# Fitting a minibinder to a DUF1416 domain

This site on a DUF1416 domain-containing protein poses a mixed chemical problem. Its strands and loops expose backbone groups, aromatic rings and charges of both signs, so a binder has to cover greasy surface without leaving buried polar atoms unpaired.

Target sequence: MRLHGRVRREGEPVEGAYVQLIGPSGEFTAEARTDEGGRFLFYPVPGTWILRGVLPGGRRLEQPVTLVAGQNVEIELRLAVDGPEQTSESKAS

Starting minibinder, 86 residues: GMSFMEEVIRRFKNALRLGVRPQLFMPIPKDFTEKDKARLKRKLQELASKRPEYKGWTVILEIVPDPRVEDPNRPALAVKPERKKN

This is the structural model for those sequences.
């Protein structure tokens, strides 16, 4: 199956971010760098995973994702603005 | 210090064990050679060949520019399996 996604910061795509696909016990399994549209692509199996986005400067976001068999999943990672405040809103994706 | 090749192998093994297609993009240390790349490719190909889901696939290792590193001497290693043919 395919997991498509985008990384955005304040509504803008983030090129060159690292995105990691993390197993339920913290296993690193895959890593991609986002393109000019902030896009990344993984080929996982059904289950519960964690997407970890990393920007230059060490900013991180972890987002759980549940993958269901037979579906191509598309998700948006919304990186926090500068500072400790995170305003990840699924409705506003 | 920690071996770059050991970390690549570890992540590749995690992907195989968990059923995720391996896909890595890691900055290369300055002392990484074409001999190291060839040795790594053989090891990763061996690991993949033990999995029925990768029968008929080959592991591609490419040295590519890393756009997030301004130093042109710090390229990245891209690792991915590809189906050899139709």

All structures and outcomes here are a model's predictions, plausible but unverified by experiment. Target residues are always labelled as such; the rest are the binder's.

## 1. Phe25 and Gln45

Changing phenylalanine 25 to aspartate and glutamine 45 to glutamate is predicted to be neutral, so the starting design remains the running best. Loop residue Phe25 lies against target Tyr18 and Arg33. Asp25 keeps the tyrosine contact and adds a hydrogen bond to it, while the Pro65 backbone bonds to the arginine, perhaps offsetting the lost packing. Position 45, in helix 2, makes no lasting contact.

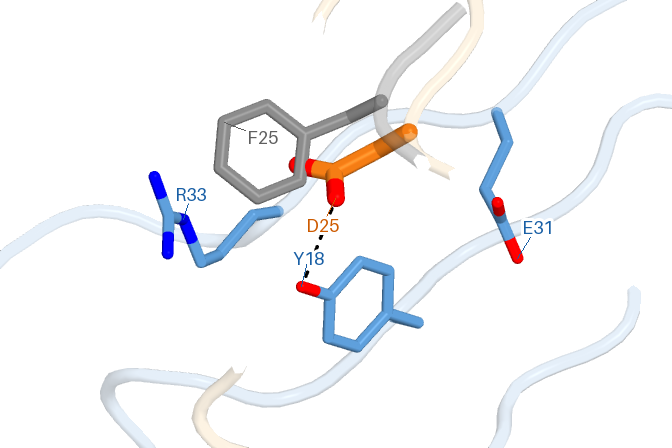
Phenylalanine 25 (gray) to aspartate (orange), with target Tyr18, Glu31 and Arg33 (blue). The close-ups each come from a single predicted structure, whose polar contacts are dashed; some don't hold up in repeat predictions, and the text doesn't count them.

## 2. Phe25 and Arg39

Phenylalanine 25 to aspartate with arginine 39 to lysine leaves predicted binding about the same, and neither is kept. Asp25 again bonds to target Tyr18 and now forms a salt bridge with target Arg33, apparently an even trade for the ring. Position 39, in helix 2, stays off the interface.

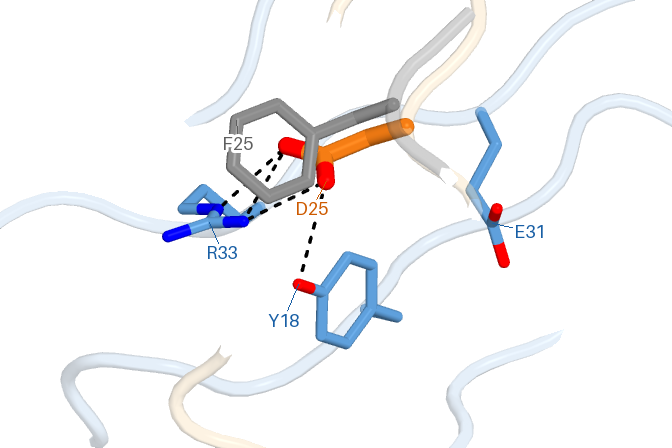
Phenylalanine 25 to aspartate, beside target Tyr18, Glu31 and Arg33.

## 3. Arg10 and Asn86

The prediction for arginine 10 to leucine plus asparagine 86 to glutamine is neutral, and both are dropped. Neither position, in helix 1 and at the C-terminus respectively, steadily touches the target before or after.

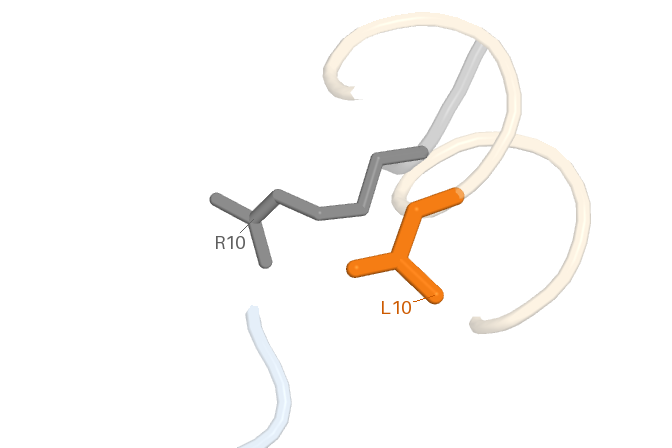
Arginine 10 to leucine, with no target residue close enough to draw.

## 4. Arg21 and Gln23

With arginine 21 to isoleucine and glutamine 23 to isoleucine, the mutant is predicted to bind far worse. No reliable complex emerges. The original loop residues pair backbone to backbone with target Tyr43 and Glu31, respectively, and the Gln23 side chain bonds to the backbone of target Leu41. Isoleucine cannot make that last bond, which may contribute.

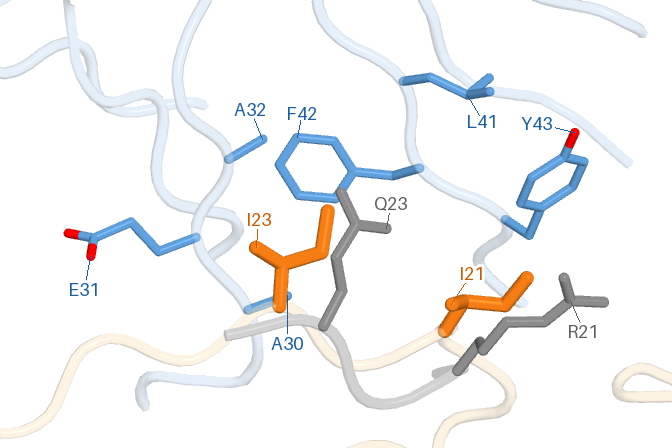
Arginine 21 and glutamine 23 to isoleucine, near target Glu31, Leu41 and Tyr43.

## 5. Gln23 and Pro27

Glutamine 23 to histidine with proline 27 to methionine is predicted to be strongly deleterious. The binder's placement becomes uncertain. Histidine may miss the bond to target Leu41, while Pro27, though it has no steady contact, could be shaping the loop.

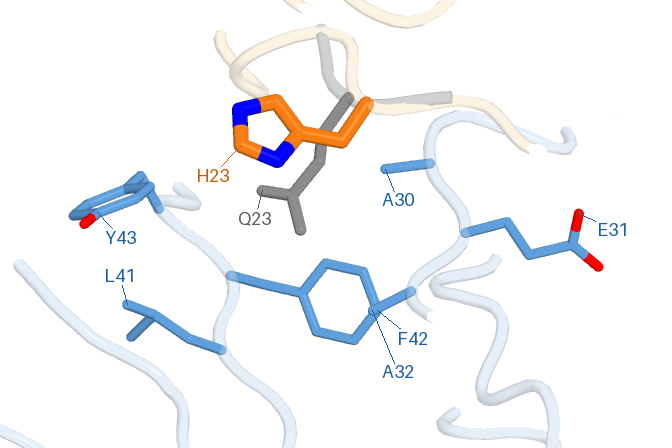
Glutamine 23 to histidine, near target Glu31, Leu41 and Phe42.

## 6. Leu24 and Ala76

Two loop changes, leucine 24 to isoleucine and alanine 76 to leucine, are predicted to be neutral and are not kept. Position 24 only grazes the target either way. Leu76 gains contact with target Tyr18 as Arg68 loses it, and Phe25 spreads onto target Glu31 and Ala32, suggesting that packing is mostly redistributed.

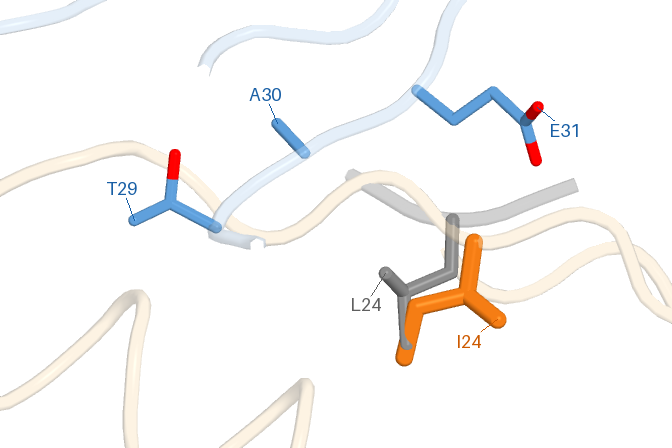
Leucine 24 to isoleucine, beside target Thr29, Ala30 and Glu31.

## 7. Asn14 and Val20

Predicted binding is much worse after changing asparagine 14 to glutamate and valine 20 to tyrosine. The model finds no convincing arrangement. Asn14, in helix 1, bonds to the backbone of target Phe28 and touches target Glu27, which could repel glutamate. Loop residue Val20 nestles among target Leu21, Thr29, Pro44 and Trp49, where tyrosine may be too large.

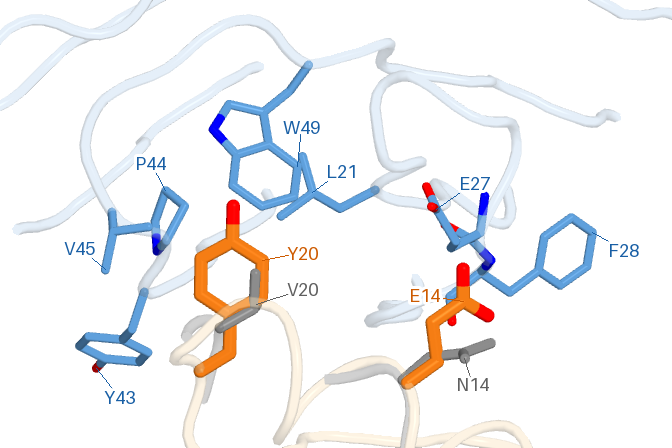
Valine 20 to tyrosine and asparagine 14 to glutamate, laid onto the earlier pose near target Glu27, Phe28 and Trp49.

## 8. Arg17 and Gln23

Arginine 17 to leucine plus glutamine 23 to asparagine is predicted to be highly deleterious. No dependable binding mode remains. Arg17, in helix 1, merely brushes target Glu27. Asparagine keeps the amide of Gln23 but is one carbon shorter, so it may fall short of target Leu41.

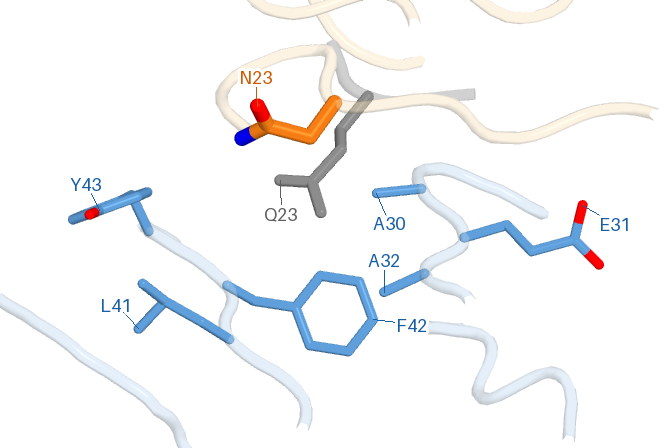
Glutamine 23 to asparagine, near target Glu31, Leu41 and Phe42.

## 9. Arg11 and Ala76

The mutant carrying arginine 11 to histidine and alanine 76 to methionine is predicted to bind far worse. It cannot be placed with confidence. Arg11 reaches from helix 1 to target Phe28, a contact the shorter histidine might lose. Position 76 tolerates leucine in mutant 6, but methionine could still share the blame.

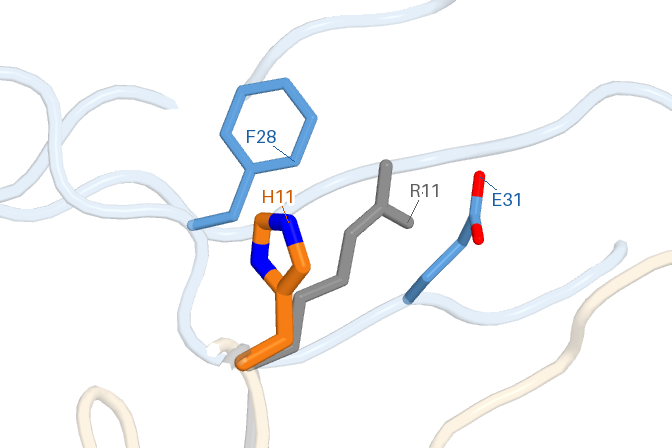
Arginine 11 to histidine, laid onto the earlier pose beside target Phe28 and Glu31.

## 10. Ala15 and Gln23

A strongly deleterious effect is predicted for alanine 15 to serine with glutamine 23 to asparagine. The complex is again poorly defined. Ala15, in helix 1, rests on target Thr29, where serine might bury an unpaired hydroxyl. The shortened amide, shared with mutant 8, is also suspect.

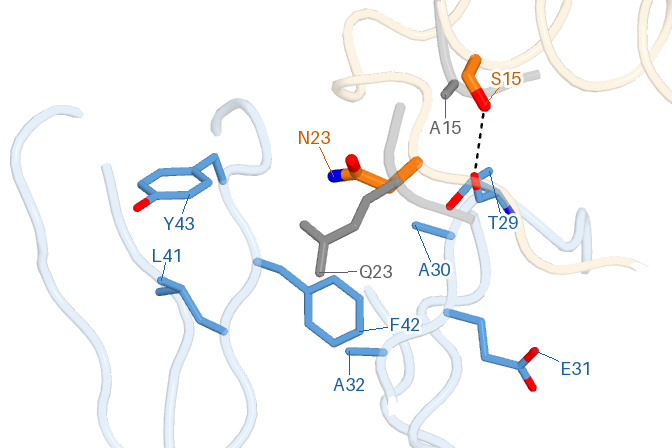
Glutamine 23 to asparagine and alanine 15 to serine, near target Thr29, Glu31 and Leu41.

## 11. Gln23 and Phe25

Glutamine 23 to histidine with phenylalanine 25 to glutamate is predicted to bind worse. His23 keeps the backbone pairing with target Glu31 but loses the bond to target Leu41. Glu25 only skims target Tyr18, Glu31 and Arg33, so lost bonding and lost packing may both count.

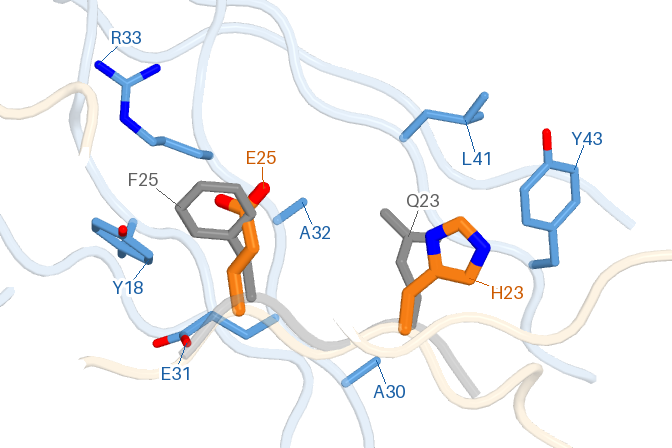
Glutamine 23 to histidine and phenylalanine 25 to glutamate, near target Tyr18, Arg33 and Leu41.

## 12. Phe25 and Arg83

Phenylalanine 25 to aspartate with arginine 83 to valine is predicted to bind far better, and both changes enter the running best. Asp25 gives up the ring's contact with target Tyr18 and forms a salt bridge with target Arg33. That arginine gains a bond to the Pro65 backbone and loses contact with Pro67. Position 83, in strand 2, has no steady contact either way. Since Asp25 also appears in two neutral mutants, Val83 may matter in a way the contacts do not explain.

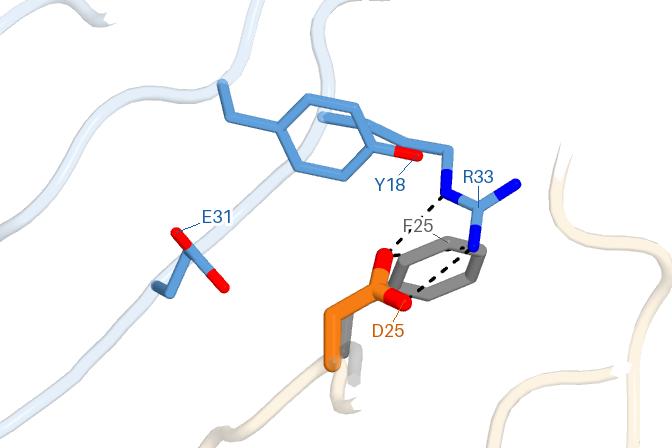
Phenylalanine 25 to aspartate, with target Tyr18, Glu31 and Arg33.

## 13. Asn14 and Arg17

Against the new running best, asparagine 14 to glycine plus arginine 17 to glutamate is predicted to be strongly deleterious. Gly14 loses the bond to target Phe28 and the packing against target Glu27 and Thr29. Position 17 loses its faint contact, and Leu18 leaves target Trp49. Glycine may also loosen the helix.

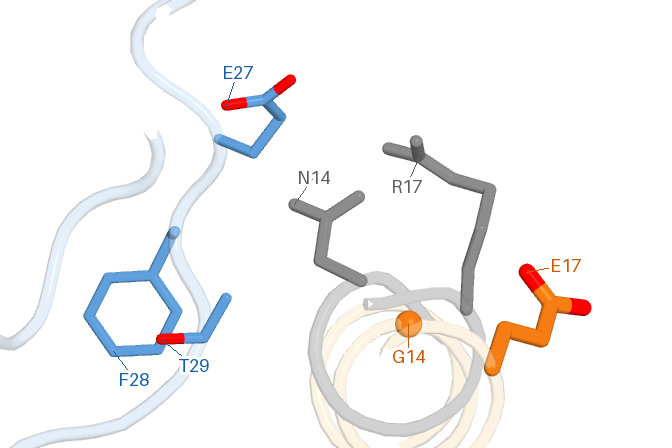
Asparagine 14 to glycine and arginine 17 to glutamate, beside target Glu27, Phe28 and Thr29.

## 14. Asp25 and Lys43

Changing aspartate 25 to phenylalanine and lysine 43 to leucine makes predicted binding far worse. The ring again lies on target Tyr18 and Arg33, but the salt bridge is gone. This hints that the charge pair matters, although Leu43, off the interface in helix 2, could act indirectly.

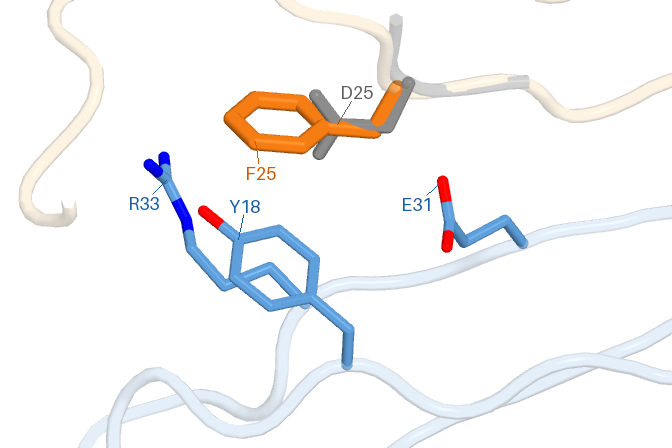
Aspartate 25 to phenylalanine, with target Tyr18, Glu31 and Arg33.

## 15. Asn14 and Arg68

Asparagine 14 to tyrosine with arginine 68 to methionine is predicted to be very deleterious. Tyr14 bonds to target Ser25 instead of target Phe28. In the running best, loop residue Arg68 hydrogen-bonds to target Tyr18 and forms a salt bridge with target Glu31; uncharged methionine does neither. New links from Arg10 to target Glu27 and Arg11 to target Phe28 apparently cannot compensate.

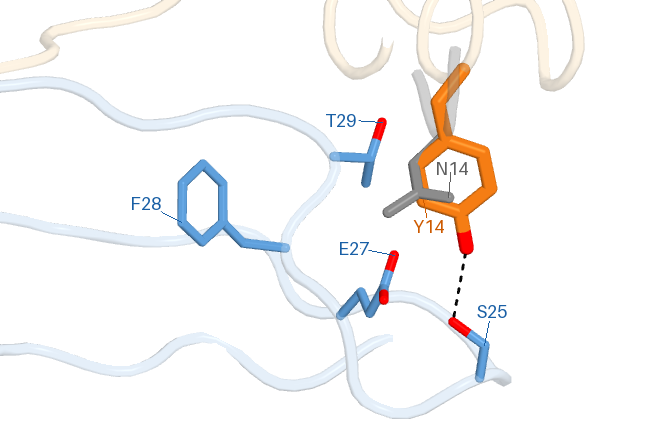
Asparagine 14 to tyrosine, near target Ser25, Glu27, Phe28 and Thr29.

## 16. Glu53 and Glu70

Glutamate 53 to glutamine with glutamate 70 to lysine is predicted to be beneficial, and both join the running best. Neither loop position steadily meets the target before or after, so contacts offer no explanation. A more positive binder may suit this acidic target at long range.

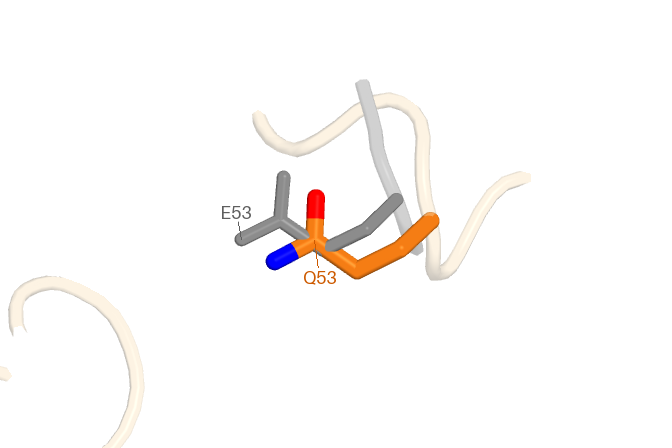
Glutamate 53 to glutamine, with no target residue close enough to draw.

## 17. Met5 and Leu18

Much worse binding is predicted for methionine 5 to glutamate plus leucine 18 to asparagine, both in helix 1. Leu18 leans on target Glu27, whereas Asn18 makes only glancing contacts, and Asn14 slips off target Thr29. The polar replacement may seat the helix poorly. Position 5 makes no steady contact but could affect the fold.

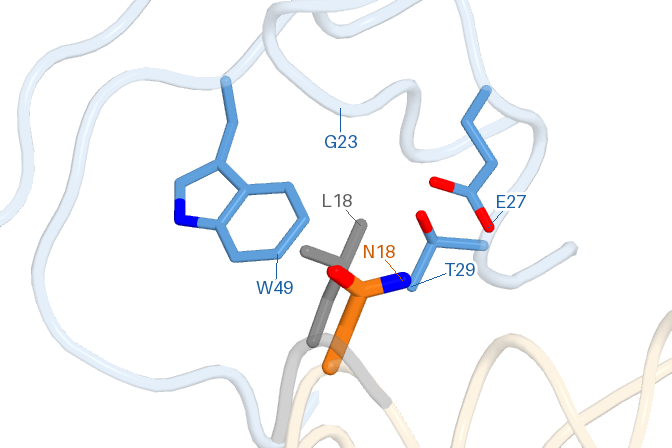
Leucine 18 to asparagine, near target Gly23, Glu27, Thr29 and Trp49.

## 18. Arg21 and Asp25

Together, arginine 21 to proline and aspartate 25 to phenylalanine are predicted to be severely deleterious. No trustworthy complex results. Proline lacks an amide hydrogen and may disrupt backbone pairing with target Tyr43, while phenylalanine cannot form the salt bridge to target Arg33.

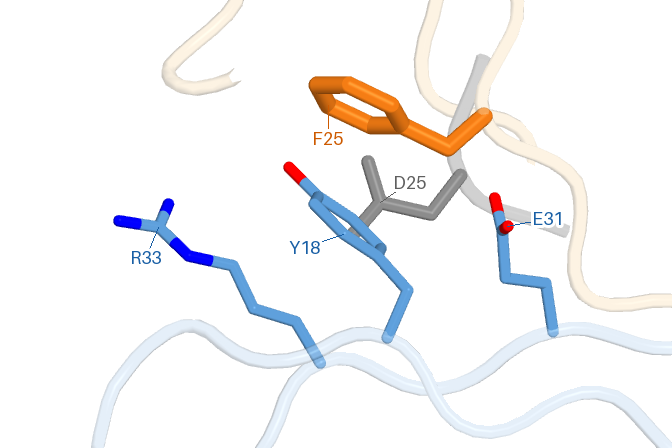
Aspartate 25 to phenylalanine, beside target Tyr18, Glu31 and Arg33.

## 19. Gly19 and Arg68

With glycine 19 to valine and arginine 68 to glutamate, the mutant is predicted to bind far worse. Its position on the target is unresolved. Loop residue Gly19 passes close to target Tyr43, Pro44 and Val45, where valine might crowd or strain the turn. Glu68 could repel target Glu31, the salt-bridge partner of Arg68.

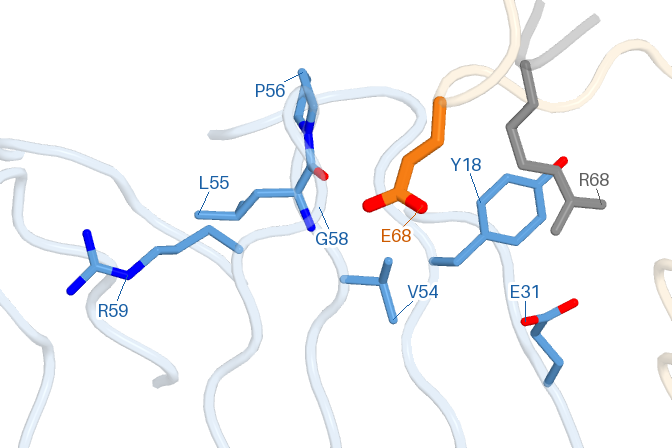
Arginine 68 to glutamate, near target Tyr18, Glu31 and Val54.

## What this target wants

The overall best is mutant 16, predicted to bind far better than the start. It carries phenylalanine 25 to aspartate, glutamate 53 to glutamine, glutamate 70 to lysine and arginine 83 to valine.

Final sequence: GMSFMEEVIRRFKNALRLGVRPQLDMPIPKDFTEKDKARLKRKLQELASKRPQYKGWTVILEIVPDPRVKDPNRPALAVKPEVKKN

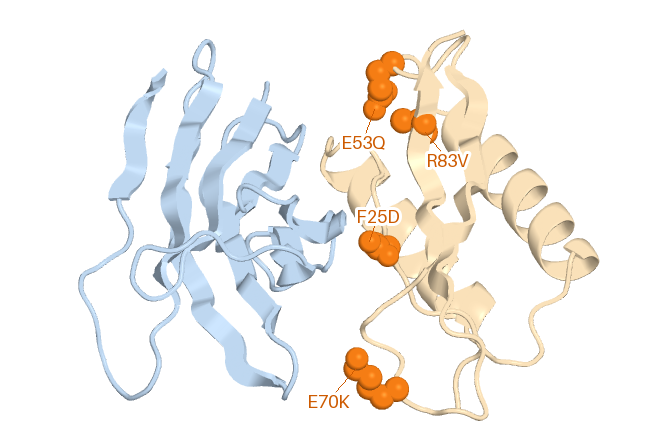
The final complex, with the target pale blue, the binder pale orange and side chains that differ from the start as orange spheres.

Every mutant pairs two changes, so individual preferences are inferred. The predictions favor a loop whose backbone pairs with the target at Arg21 and Gln23, with a full-length glutamine amide reaching target Leu41. On one side, they favor a long Arg11 against target Phe28, a hydrogen-bonding Asn14, and nonpolar Ala15, Leu18 and Val20. On the other, they favor complementary charges, Asp25 for target Arg33 and Arg68 for target Glu31, supported by hydrogen bonds from Asp66 and the Pro65 backbone. Fewer acidic residues away from the interface may also help.

The predictions argue against replacing Gln23 or Asn14, adding bulk at 19 or 20, placing proline at 21, making 15 or 18 polar, or removing the positive charge at 68.